An arginine in a loop, within reach of two of the binder's helices, was the most distinctive residue of this site on the target, a TonB C-terminal domain-containing protein from Bacteroidota. All structures and effects on binding described here came from computation, not experiment.

Target sequence: MKKLICISIFFILSSISYAQKPVVTDEDVAIELVTKEMDEVFQSEDFLKKKNKKYADIKGKMVVDIGVIQSGKVATFFKVESDVTNIDFINFMSEYILTHKFKFKLQKKQRFKIRYTITF

Starting minibinder, 68 residues: SKEARRRFFYDLLEQIHAALTYGKTLIVKEDFKDELLDEVLDDIEDPGRRRAQKRKLRRLIEMVKEAQ

Structure prediction before any mutation:
């Protein structure tokens, strides 16, 4: 009767599980993963090329709070402090954070504010 | 967790306050504004209170955008 359909649905659900982002529940783990992925962004060839083309002479540190929502997307950017005041550069940096899609998800209705320090 | 959700909400209020009072930079991504507000206000059981608080927070976030 429908046993083949049930087996097919189970196999499809198992395959979807393999393609799904891991769910992070612990805030300390989320901090570690956010830090790792943001480090990769700001060490990337794309970032360094664009930064060196337009902002080569801007050096310093910026401390930001990143609001991560359940889907692993960024909903908020808050500048805690910064060595620099150039608004164009701050907006340039914020875009890399605000458009980043983390490789993990959070539990339903979960959000974390994670403090990150950027050296540029 | 419920504690982490409440902490995020109070942190968001603090960020809004800092942006409006001290000119600190806060960017709330427009695509997620309503979803974010629904999630931080989920613990308010009364729909009327929840809707009223959502309107207040939305106005505050718009004020932050206008001030920047």
């Amino acid at each position: 009767m429908k046993k083949l359909i049930c087996i097919s649905i189970f196999f499809i659900l198992s395959s979807i599980s393999y393609a799904q982002k891991p769910v992070v529940t612990d805030e300390d783990v989320a901090i570690e993963l956010v830090t790792k992925e943001m480090d990769e962004v700001f060490q990337s060839e794309d970032f360094l090329k664009k930064k060196n083309k337009k902002y080569a002479d801007i050096k310093g540190k910026m401390v930001v709070d990143i609001g991560v929502i359940q889907s692993g997307k960024v909903a908020t950017f808050f500048k805690v402090e910064s060595d620099v005041t150039n608004i164009d550069f701050i907006n340039f940096m914020s875009e890399y954070i605000l458009t980043h899609k983390f490789k993990f998800k959070l539990q339903k209705k979960q959000r974390f504010k994670i403090r990150y320090t950027i050296t540029f | 967790s419920k504690e982490a959700r409440r902490r995020f909400f109070y942190d968001l209020l603090e960020q809004i306050h800092a942006a409006l009072t001290y000119g600190k930079t806060l960017i709330v991504k427009e695509d997620f504004k309503d979803e974010l507000l629904d999630e931080v206000l989920d613990d308010i059981e009364d729909p009327g209170r929840r809707r009223a608080q959502k309107r207040k927070l939305r106005r505050l976030i718009e004020m932050v955008k206008e001030a920047q």

The binder's short strand and flanking loops formed backbone hydrogen bonds with target Ala75, Phe77 and Lys79. Its first helix lay across target Arg111, Phe112 and Lys113, while its second presented acidic side chains to Lys109 and Arg111.

## Ile27→Asp

Predicted binding dropped sharply with Ile27→Asp, and the starting design remained the current lead. This strand residue kept its backbone pairing with target Phe77 and gained a hydrogen bond to Ser94, but lost Leu98. A short carboxylate probably suited that partly hydrophobic patch poorly.

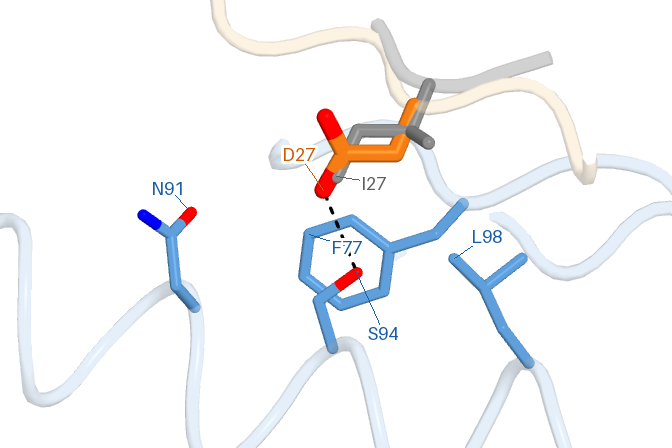
Ile27→Asp, old side chain gray and new orange, with target Phe77, Ser94 and Leu98 in blue. Only one of the repeated predictions is pictured each time, with dashes for its possible hydrogen bonds; the discussion ignores those that don't recur across predictions.

## Ile27→Lys

With Ile27→Lys, the binder was predicted to bind more tightly and became the current lead. Lysine preserved the contacts with target Phe77 and Leu98 and added hydrogen bonds to Asn91 and Ser94. Its methylenes apparently stood in for isoleucine while its amine reached polar partners.

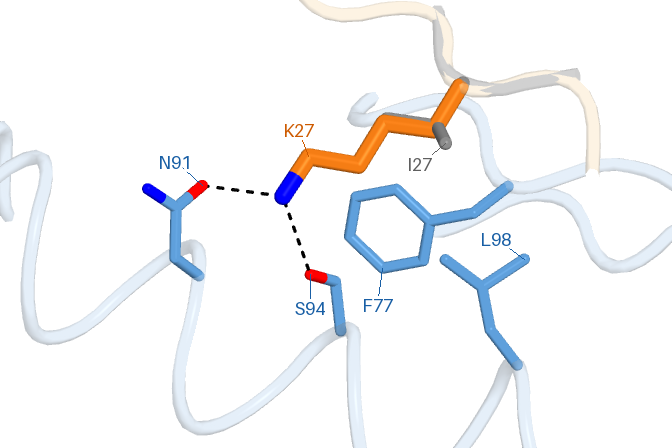
Ile27→Lys beside target Phe77, Asn91, Ser94 and Leu98.

## Ala4→Tyr + Val28→Leu

The computed affinity of Ala4→Tyr + Val28→Leu came out far behind the current lead. Tyr4, on the first helix, reached target Gln110 and Phe112, and Leu28, on the strand, met Thr76. However, binder Phe8 lost target Lys113, and binder Ser1 and Lys27 lost hydrogen bonds, suggesting that the added bulk disturbed the fit.

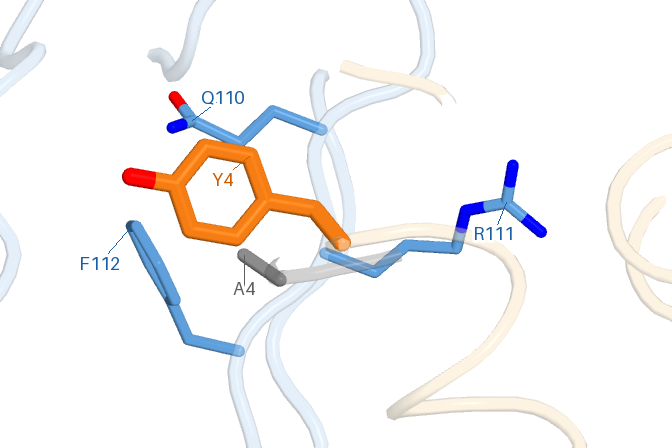
Ala4→Tyr beside target Gln110, Arg111 and Phe112.

## Gln15→Arg + Lys27→Arg

Calculations indicated that Gln15→Arg + Lys27→Arg strongly disfavored complex formation. Binder Gln15 had rested on target Phe78, and Lys27 had hydrogen-bonded to the target's helix. The variant could not be placed reliably, leaving no new contacts to explain the loss.

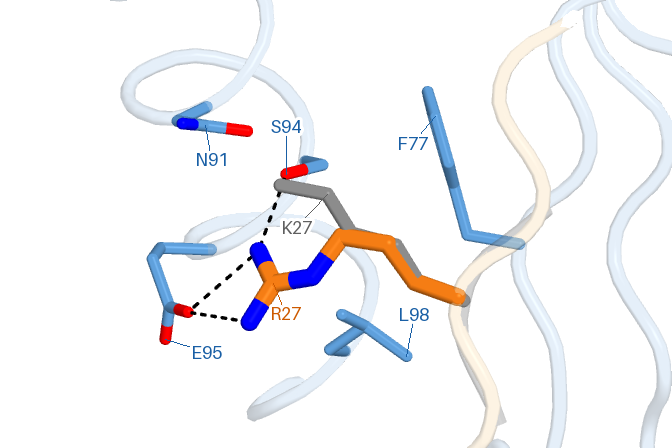
Lys27→Arg with target Phe77, Asn91, Ser94 and Leu98.

## Leu26→Phe + Glu39→Ile

Modelled binding rose with Leu26→Phe + Glu39→Ile, and both were carried forward. On the strand, Phe26 touched target Thr76 as well as Phe78. On the second helix, Ile39 gave up a salt bridge to target Arg111 but kept the backbone hydrogen bond and gained Ile69, Gln70 and Lys109. Broader packing at either position may have outweighed the lost charge pair.

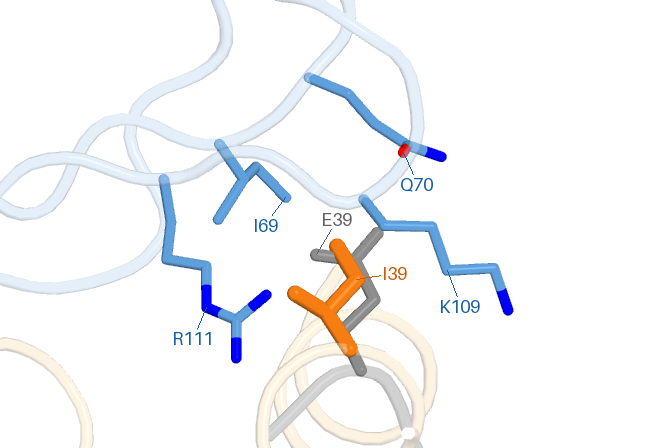
Glu39→Ile among target Ile69, Gln70, Lys109 and Arg111.

## Asp11→Trp + Thr25→Phe

With Asp11→Trp + Thr25→Phe, the binder was expected to bind much more loosely. Phe25, in the loop before the strand, gained target Ile87, Ile90, Asn91 and Ser94, but binder Lys27 lost packing against Phe77 and Ser94. Trp11 also forfeited the first helix's salt bridge to target Lys113. Either cost could have been responsible.

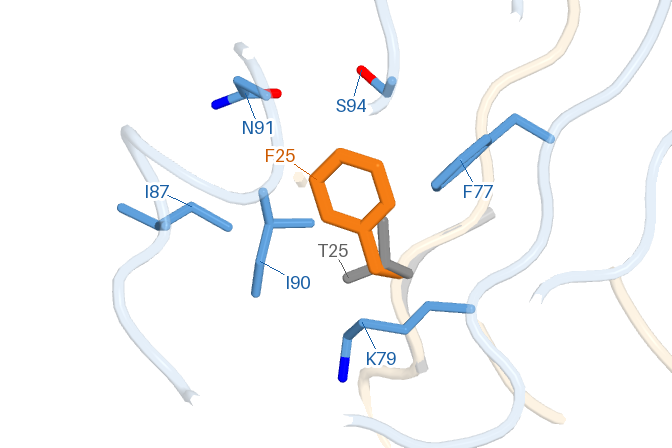
Thr25→Phe near target Phe77, Ile87, Ile90, Asn91 and Ser94.

## Asp42→Glu

The predicted affinity of Asp42→Glu fell behind the current lead. An extra methylene on this second-helix residue switched its salt bridge from target Lys109 to Arg111. Since the charge was unchanged, its placement seemed to matter.

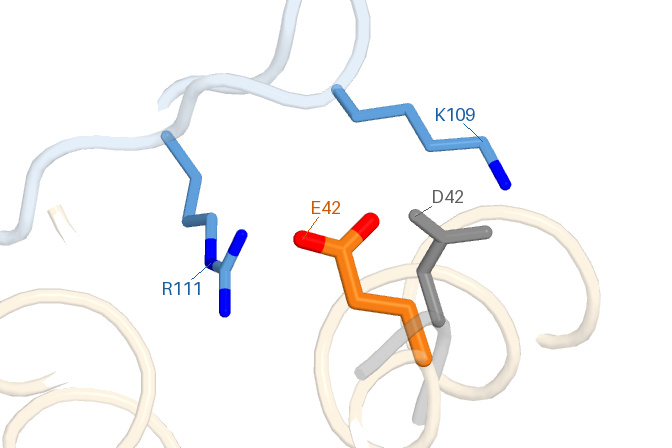
Asp42→Glu with target Lys109 and Arg111.

## Thr25→Ser + Phe26→Tyr

In the calculations, Thr25→Ser + Phe26→Tyr weighed heavily against complex formation. The old pair had covered the target strand from Thr76 to Lys79. Removing a methyl and adding a hydroxyl made this segment more polar, but no dependable binding geometry emerged, so the cause remained uncertain.

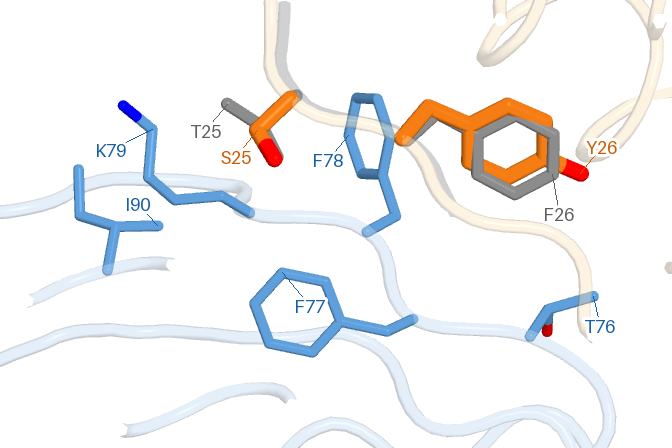
Thr25→Ser + Phe26→Tyr with target Thr76, Phe77, Phe78 and Lys79.

## Ala4→Ser + Ile39→Trp

Computed binding fell steeply with Ala4→Ser + Ile39→Trp. Ser4 only grazed target Phe112, where alanine had packed in the current lead. Trp39 hydrogen-bonded to the backbone of target Lys109, but lost Ile69, Gln70 and the hydrogen bond to Arg111. The indole may have been too large, although its effect was not isolated.

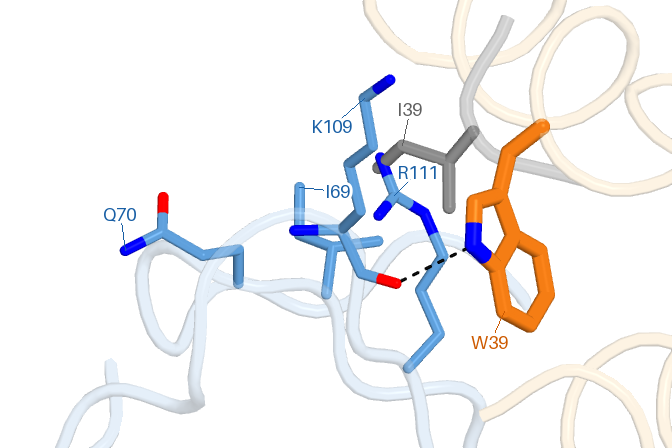
Ile39→Trp near target Ile69, Gln70, Lys109 and Arg111.

## Arg5→Gln

With Arg5→Gln, the binder was predicted to bind about as well as the current lead, which was retained. Glutamine removed a positive charge from the first helix beside target Arg111 and formed hydrogen bonds with that residue. These attractive contacts did not explain the level result.

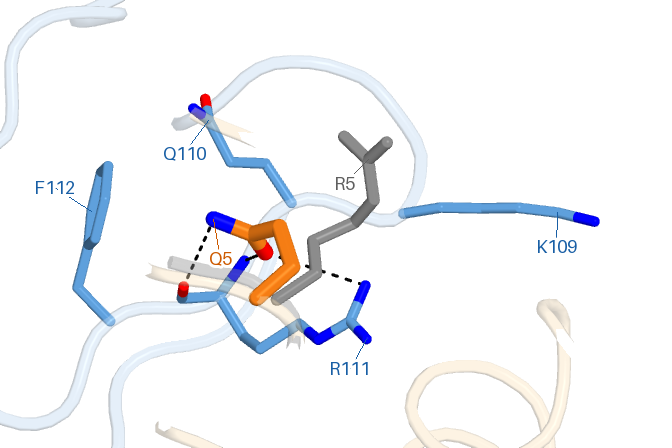
Arg5→Gln beside target Gln110 and Arg111.

## Arg5→Asp + Val28→Trp

The modelled affinity of Arg5→Asp + Val28→Trp trailed the current lead badly. Asp5 replaced the like-charge pairing with a salt bridge to target Arg111, while Trp28, like valine, scarcely met the target. As in the Leu28 design, binder Phe8 lost target Lys113 and binder Lys27 lost its hydrogen bond to Ser94. That recurrence cast suspicion on bulk at position 28.

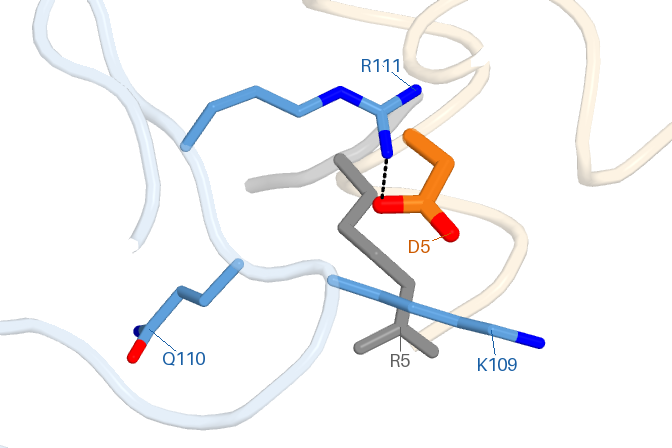
Arg5→Asp beside target Lys109, Gln110 and Arg111.

## Ile39→Asp

Calculations indicated that Ile39→Asp disfavored complex formation. Aspartate kept the backbone hydrogen bond to target Arg111 but lost Ile69, Gln70 and Lys109, with no salt bridge in return. Despite its basic neighbors, this spot appeared to prefer a moderately sized hydrophobic group.

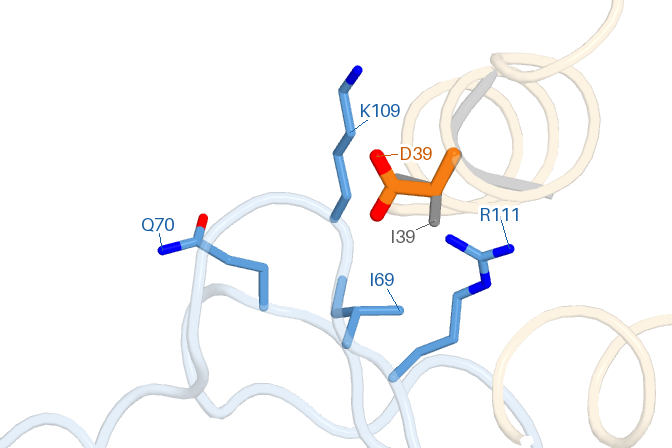
Ile39→Asp with target Ile69, Gln70, Lys109 and Arg111.

## Ala4→Gln + Phe32→Leu

Predicted binding rose with Ala4→Gln + Phe32→Leu, making this design the current lead. Gln4 touched target Phe112 as alanine had. Leu32, in the loop after the strand, retained target Lys73 and Ala75 but released Ile69, and binder Ile39 lost Gln70 and Lys109. The contacts offered no clear reason for the gain.

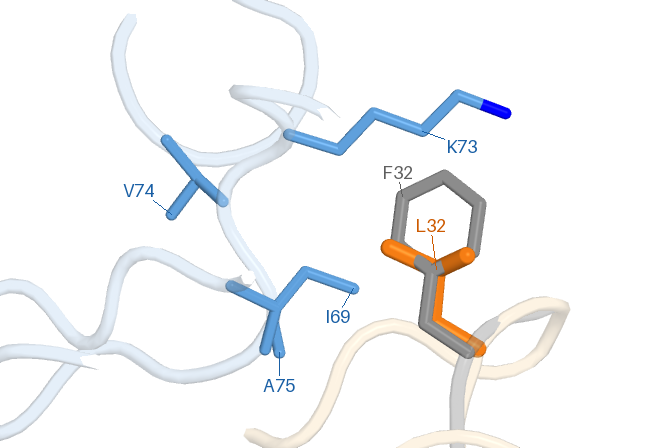
Phe32→Leu near target Ile69, Lys73 and Ala75.

## Gln4→His + Phe26→Ala

With Gln4→His + Phe26→Ala, the binder was predicted to hold the target far more loosely. No trustworthy model of the complex emerged. Removing the ring that covered target Thr76 and Phe78 was a plausible cause, but replacing the glutamine against target Phe112 could also have contributed.

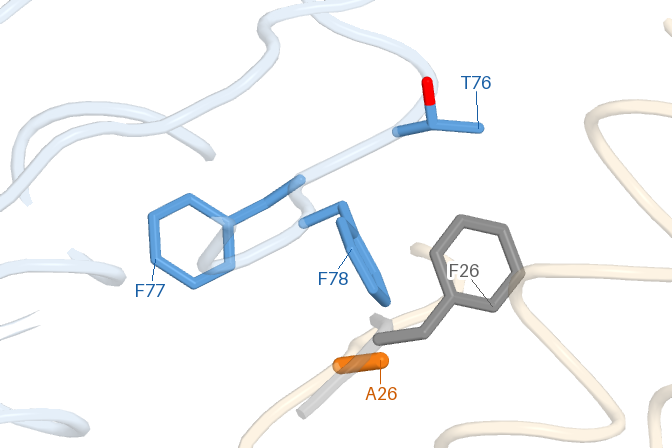
Phe26→Ala with target Thr76, Phe77 and Phe78.

## Phe26→Ile + Glu35→Gln

The computed affinity of Phe26→Ile + Glu35→Gln came out behind the current lead. Ile26 kept target Phe78 but missed Thr76, and Gln35, on the second helix, largely withdrew from target Ile69. Binder Thr25 also lost its packing against Phe77, so thinner coverage probably accounted for the decline.

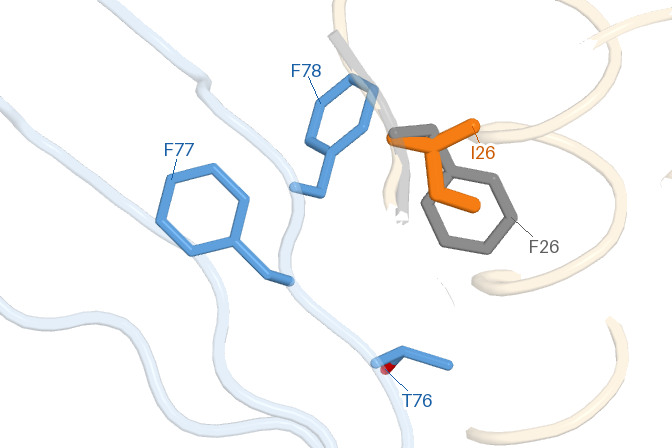
Phe26→Ile beside target Thr76, Phe77 and Phe78.

## Lys24→Glu + Lys27→Ile

By calculation, Lys24→Glu + Lys27→Ile was roughly neutral toward complex formation and was not carried forward. In the binder's loop, Glu24 exchanged a hydrogen bond to the backbone of target Val80 for a salt bridge with Lys79. Ile27 surrendered the hydrogen bonds to target Asn91 and Ser94. Since lysine had earlier beaten isoleucine there, Glu24 may have compensated.

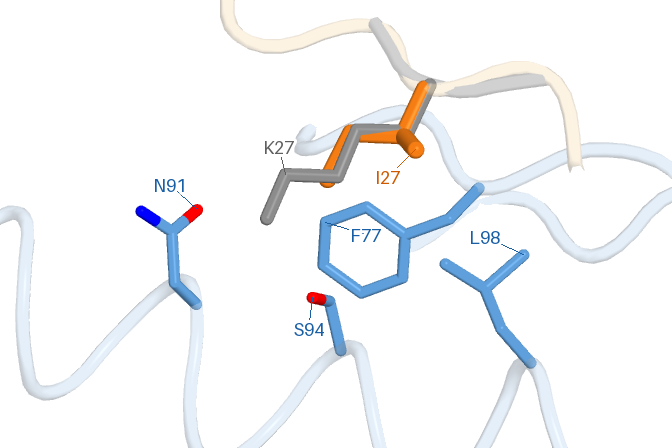
Lys27→Ile beside target Phe77, Asn91, Ser94 and Leu98.

## What the predictions favored

The best design carried Ala4→Gln + Leu26→Phe + Ile27→Lys + Phe32→Leu + Glu39→Ile. Its predicted binding was far better than the starting design's, and its interface was modelled with confidence.

Final sequence: SKEQRRRFFYDLLEQIHAALTYGKTFKVKEDLKDELLDIVLDDIEDPGRRRAQKRKLRRLIEMVKEAQ

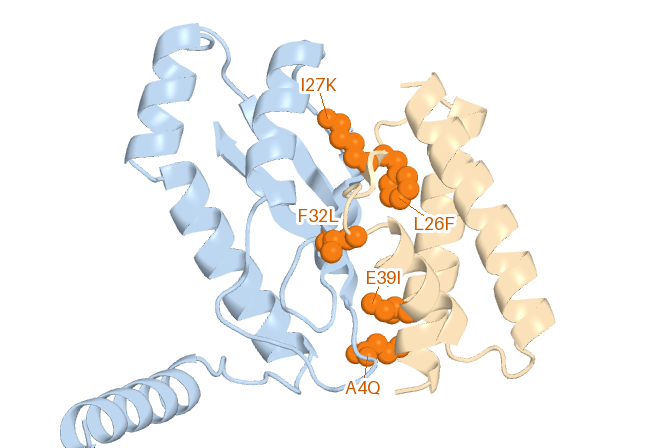
The final complex, target pale blue and binder pale orange, with side chains that differ from the start as orange spheres.

The predictions favored a binder whose backbone at positions 25, 27 and 29 paired with the target strand. Position 27 did best with lysine, which combined packing against target Phe77 and Leu98 with hydrogen bonds to Asn91 and Ser94. On the second helix, they favored a compact hydrophobic residue at 39, against target Ile69 and Arg111, and a short acid at 42, facing Lys109.

Support for the binder's aromatic Phe26 over target Thr76 and Phe78, its acidic Asp11 beside Lys113, and its Gln4, Thr25 and Leu32 came only from paired substitutions. Binder Phe8 lay across target Arg111 to Lys113 but was never varied.

The predictions argued against aspartate at binder positions 27 or 39, a longer acid at 42 and, less certainly, extra bulk at 25, 28 or 39. New salt bridges or added packing were no guarantee of improvement, particularly when existing contacts were displaced.